The starting design is an antibody Fv set against a mostly loop-built surface of the hemoglobin-interacting domain-containing protein of Brevibacillus reuszeri. Nothing here has been assayed: the structures and all effects on binding are computed predictions.

Target sequence: MPAPDVTATATASRDVVFTFSTDAEGEAWRTNITGIYIDGNNRNYLPYFTINNAGTLATDGMGWSAGSTFTFIVKSNGYRDVVKTVTIPS

Starting design: VH: QVQLQESGPGLVKPSETLSLTCTVSGGSGSLSNYLWTWIRQSPGKGLEWIGHILVSGNPQYNPSLKSRLTISIDTSKTQFSLKLSSVTAADTAIYYCVREDFLVYSDIWGQGTMVTVSS VL: DIQMTQSPSSLSASVGDRVTITCQASQDIDGNLNWYQQKPGKAPKLLIYDANKLQTGVPSRFSGSGSGTDFTFTISSLQPEDIATYFCQHENKPYVAFGGGTKVEIK

Residues are numbered sequentially along each chain, not by an antibody scheme. In CDR-H3, heavy-chain F102 lies against target Y45, M62 and W64, while its backbone hydrogen-bonds to target R43 and Y45. Heavy-chain L35 and H52 meet target Y48, and light-chain E91 forms a salt bridge with target R43.

## Mutant 1

Light-chain E91Y and P94F may render the binder less potent than the starting design, by prediction. Both lie in CDR-L3. Tyrosine reaches target P47 but cannot replace the salt bridge to target R43, and phenylalanine loses the proline's contact with P47. Heavy-chain hydrogen bonds to target S65 and R43 also disappear. Neither substitution is kept.

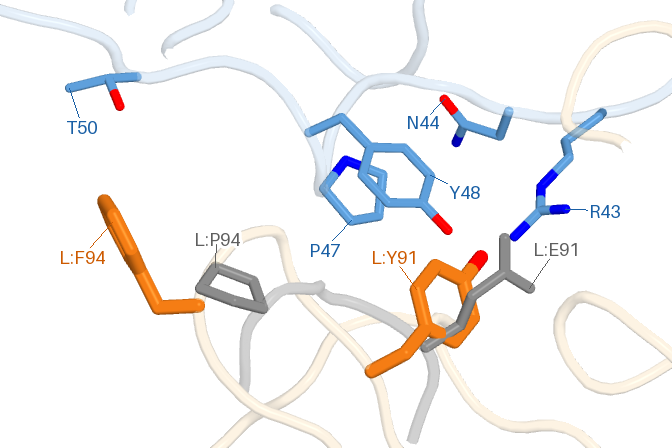
Light-chain E91Y and P94F near target R43 and P47, with old side chains in gray overlaid on the new pose, new ones in orange and target residues in blue. Here and below, any dashes link polar atoms that lie close in one sampled model; the text goes by what most predictions agree on, which may be fewer bonds.

## Mutant 2

If heavy-chain N33D and light-chain K93A go ahead, the starting design is expected to be matched as a binder. In CDR-H1, aspartate preserves the hydrogen bond to target S65. Alanine removes a positive charge near target R43 but gives up contact with target Y48, effects that may offset each other. The starting design stays.

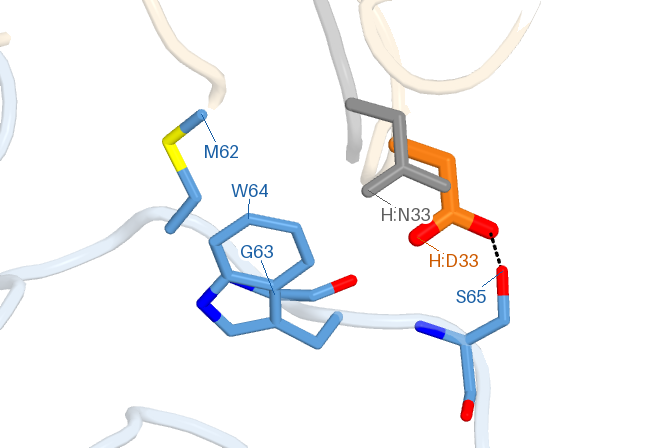
Heavy-chain N33D beside target W64 and S65.

## Mutant 3

Heavy-chain D101T and L103P with light-chain D50H greatly weaken predicted binding and are discarded. The original residues contact target R43, W64 and N42, respectively. The mutant cannot be placed reliably, so its contacts are unknown. Proline may distort CDR-H3, but its effect is not isolated.

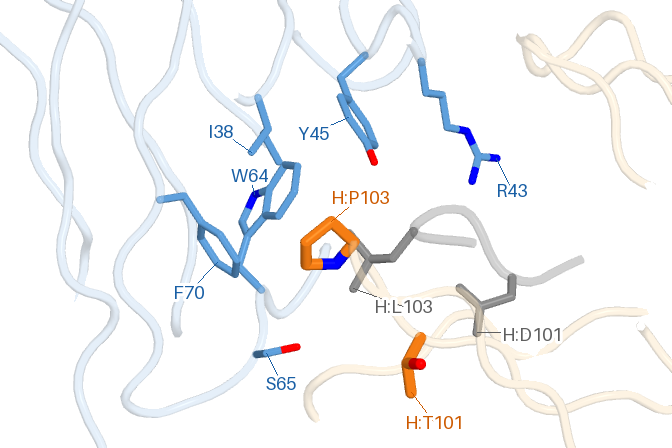
Heavy-chain D101T and L103P with target R43, Y45 and W64.

## Mutant 4

Heavy-chain F102P and light-chain D50Q are predicted to render the binder far less potent than the starting design, which is retained. No dependable bound structure emerges. Proline has neither the aromatic ring that meets target Y45, M62 and W64 nor a backbone NH to donate, a plausible cause, although glutamine could also disturb the CDR-L2 contact with target N42.

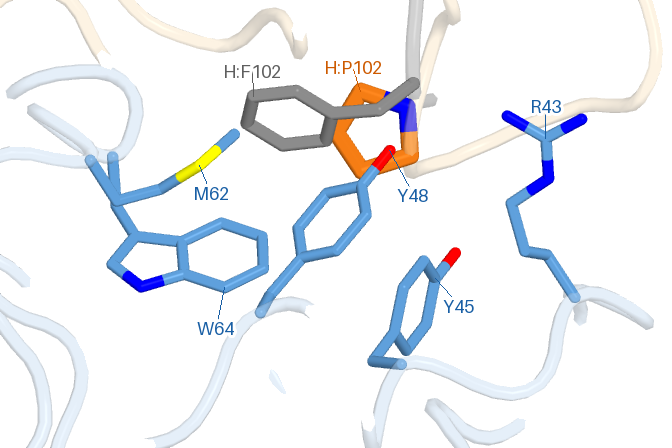
Heavy-chain F102P among target Y45, M62 and W64.

## Mutant 5

With heavy-chain L31N and S32G, the starting design is expected to be outperformed. Neither leucine nor asparagine holds a steady target contact here, and glycine only grazes target G63, where serine rested. The contacts do not explain the gain; CDR-H1 may simply adopt its shape more easily. This mutant becomes the best design so far.

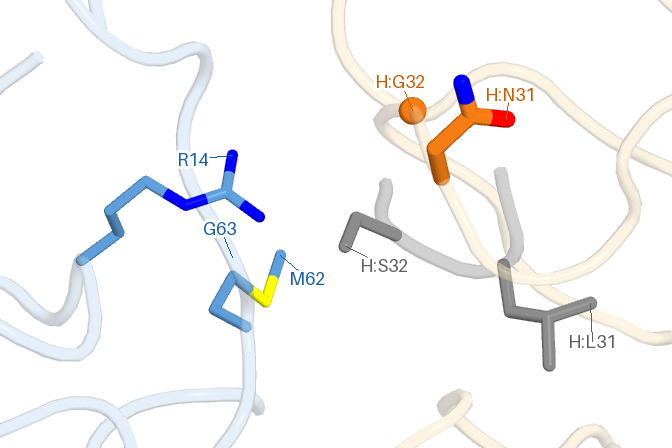
Heavy-chain L31N and S32G near target R14 and G63.

## Mutant 6

Heavy-chain Q60V with light-chain N32S and D50H weakens modelled binding, and none is kept. In the best design so far, heavy-chain Q60 hydrogen-bonds to the backbone of target P47, and light-chain N32 to that of target N42. Valine and the shorter serine lose these bonds, while histidine still bonds to N42. New heavy-chain bonds to target G61 and N41 apparently do not compensate.

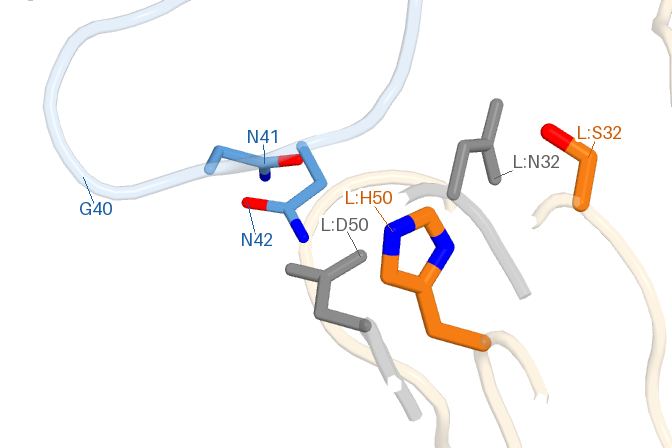
Light-chain N32S and D50H beside target G40, N41 and N42.

## Mutant 7

Heavy-chain N58R and Q60F may render the binder more potent than the best design so far, according to the prediction. In CDR-H2, asparagine bonded only to target D60; the longer arginine bridges the backbones of target D60 and Y48. Phenylalanine trades a bond to target P47 for contact with Y48, to which heavy-chain H52 now hydrogen-bonds. Fuller engagement of this tyrosine probably helps, and both substitutions are carried forward.

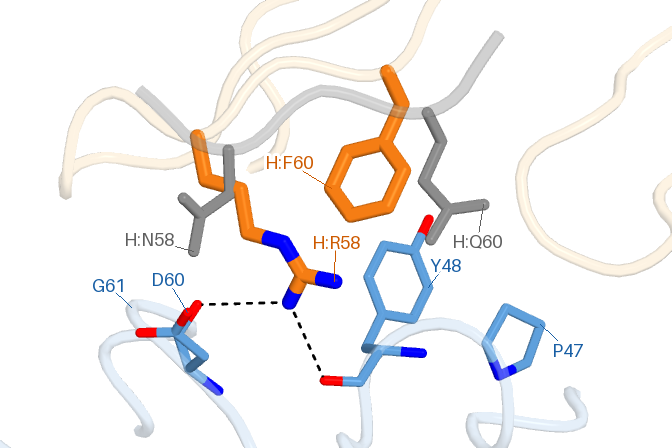
Heavy-chain N58R and Q60F with target P47, Y48 and D60.

## Mutant 8

If heavy-chain S56N and D101L are made, the best design so far is expected to remain the better binder. Asparagine adds a bond to the backbone of target D60, and leucine keeps the backbone bond to target R43. These local contacts do not explain the decline, though heavy-chain N33 loses its bond to target S65. Both are dropped.

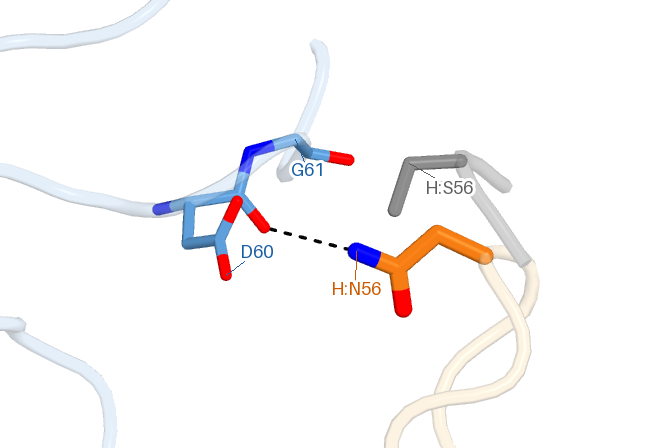
Heavy-chain S56N beside target D60 and G61.

## Mutant 9

Heavy-chain G32L, F60L and Y105F sharply weaken predicted binding and are rejected. Heavy-chain L32, like glycine, scarcely reaches the target, while F105 keeps contact with target R43 and adds N41. Leucine at position 60 no longer meets target Y48, and heavy-chain H52 and R58 lose their bonds to that residue. This loosening is a likely cause, though the substitutions are not separated.

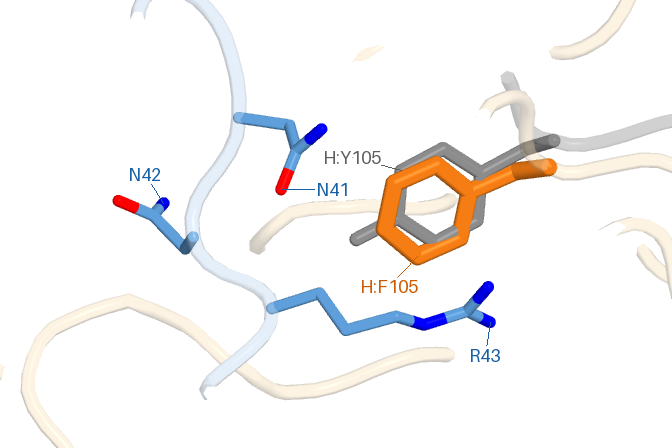
Heavy-chain Y105F near target N41, N42 and R43.

## Mutant 10

Heavy-chain F60E and F102I with light-chain P94V are predicted to render the binder far less potent, and are not kept. Isoleucine retains the backbone bonds to target R43 and Y45 but loses target W64. Glutamate gives up target Y48, and valine target P47. A new salt bridge from heavy-chain R58 to target D60 seems a poor exchange for this nonpolar contact.

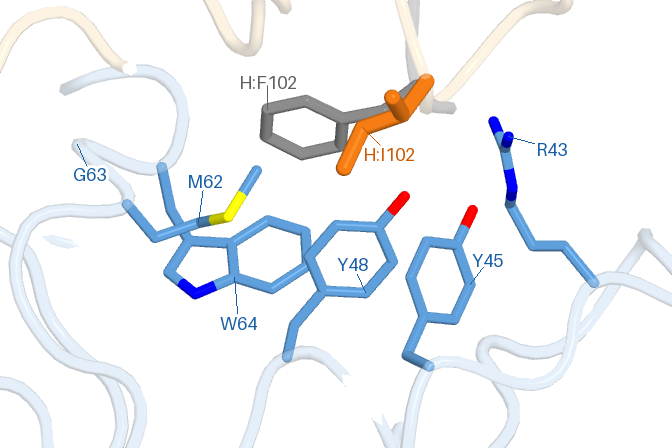
Heavy-chain F102I among target R43, Y45, M62 and W64.

## Mutant 11

If heavy-chain L54H and F60I go ahead, the best design so far will be much the better binder in the model, so it stays. Histidine keeps leucine's contact with target M62 and adds a bond to its backbone. Isoleucine loses target Y48, and the bonds to it from heavy-chain H52 and R58 vanish again, suggesting that hydrophobicity alone cannot replace the ring.

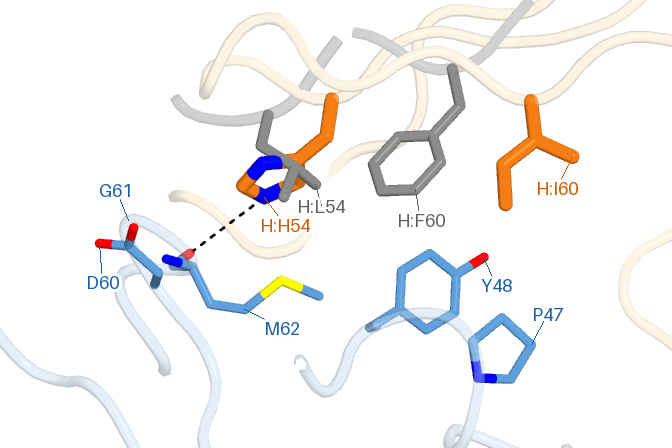
Heavy-chain L54H and F60I with target Y48, G61 and M62.

## Mutant 12

Heavy-chain R58K, F60N and F102I greatly weaken computed binding and are set aside. Lysine keeps the charge but not arginine's bonds to the backbones of target Y48 and D60, perhaps because it lacks the broad guanidinium group. Asparagine loses Y48, and isoleucine again misses target W64. Any of these losses could contribute.

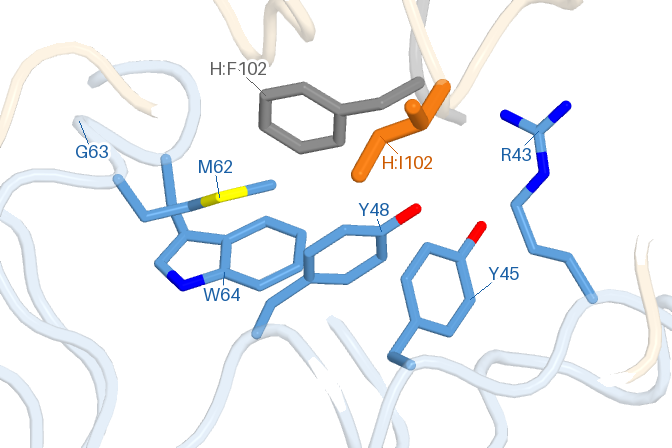
Heavy-chain F102I near target Y45, Y48, M62 and W64.

## Mutant 13

Heavy-chain N31W and light-chain E91D may leave the binder about equally potent, by prediction. Asparagine only brushed target R14 and A66, and tryptophan finds no lasting contact. Aspartate lies less closely along target R43 than glutamate but preserves the salt bridge, suggesting that charge matters more than length. Neither is adopted.

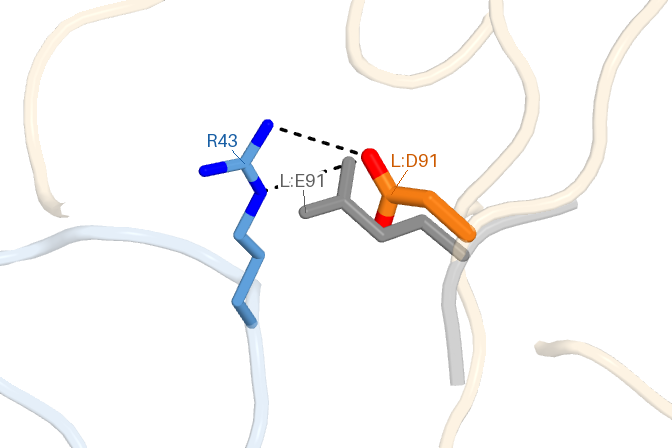
Light-chain E91D beside target R43.

## Mutant 14

With heavy-chain L103I, the best design so far is expected to be outperformed. The backbone bond to target N41 and the contact with target F70 persist, while the side chain shifts from target W64 to I38 and Y45. Branching nearer the backbone apparently suits this hydrophobic patch, although light-chain contacts around target N42 also rearrange. The substitution is carried forward.

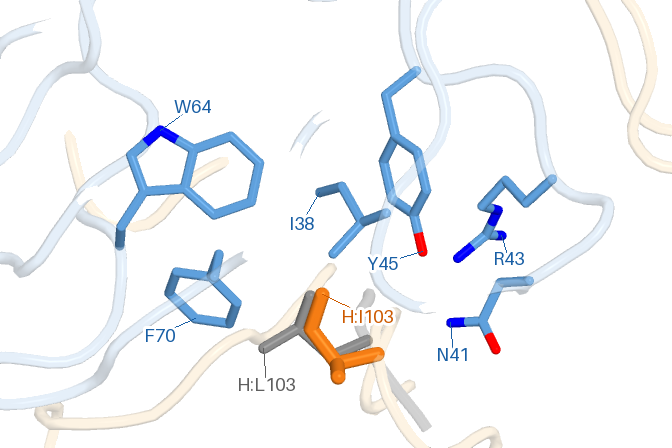
Heavy-chain L103I among target I38, Y45, W64 and F70.

## Mutant 15

Light-chain N32V leaves predicted binding about as it is. In CDR-L1, valine rests against target N42 and R43 just as asparagine does. Asparagine makes no hydrogen bond to the target at this stage, which may be why its amide is dispensable. The design is unchanged.

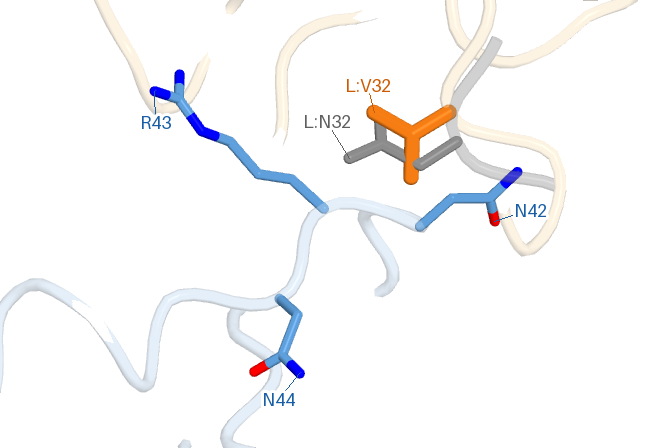
Light-chain N32V beside target N42 and R43.

## Mutant 16

Heavy-chain L35F with light-chain G31Q and K93A is predicted to render the binder more potent, and all are kept. Phenylalanine maintains leucine's contact with target Y48, possibly with a better aromatic fit. Glutamine loses glycine's backbone bond to target N42, and alanine, like the lysine it replaces, only skims target P47. Removing a positive charge may help near target R43, but K93A brought no evident gain in mutant 2, and no single substitution can be credited.

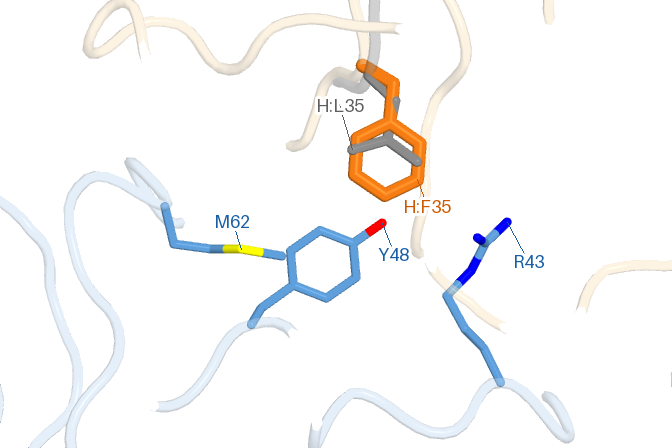
Heavy-chain L35F with target R43, Y48 and M62.

## The resulting design

Mutant 16 is the best design overall, with far better predicted binding than the start. It carries heavy-chain L31N, S32G, L35F, N58R, Q60F and L103I, and light-chain G31Q and K93A.

Final design: VH: QVQLQESGPGLVKPSETLSLTCTVSGGSGSNGNYFWTWIRQSPGKGLEWIGHILVSGRPFYNPSLKSRLTISIDTSKTQFSLKLSSVTAADTAIYYCVREDFIVYSDIWGQGTMVTVSS VL: DIQMTQSPSSLSASVGDRVTITCQASQDIDQNLNWYQQKPGKAPKLLIYDANKLQTGVPSRFSGSGSGTDFTFTISSLQPEDIATYFCQHENAPYVAFGGGTKVEIK

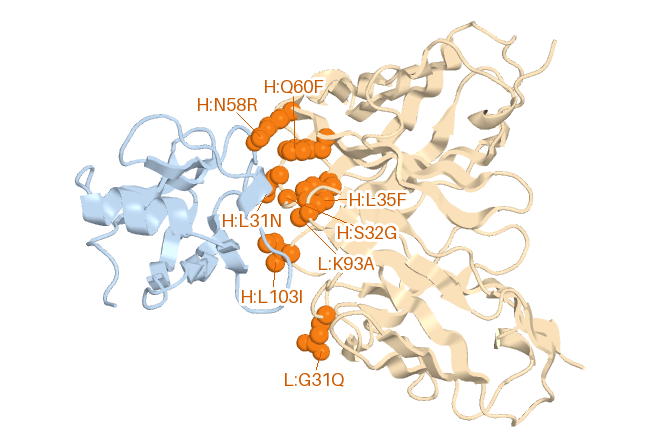
The final complex, with the target in pale blue, the binder in pale orange and side chains that differ from the start as orange spheres.

The predictions favor a binder that surrounds target Y48, with phenylalanines at heavy-chain 35 and 60, a hydrogen-bonding histidine at 52, and an arginine at 58 that also reaches the backbone of target D60. In CDR-H3, they favor phenylalanine at 102 and isoleucine at 103 against target Y45, M62, W64 and F70, with the loop's backbone free to bond to target N41, R43 and Y45. Light-chain 91 is best left acidic, opposite target R43.

Heavy-chain 31 appears tolerant, and light-chain 32 accepts valine. The changes to avoid, each seen only alongside other substitutions, are proline at heavy-chain 102 or 103, removal of the ring at heavy-chain 60 or 102, and loss of the charge at light-chain 91.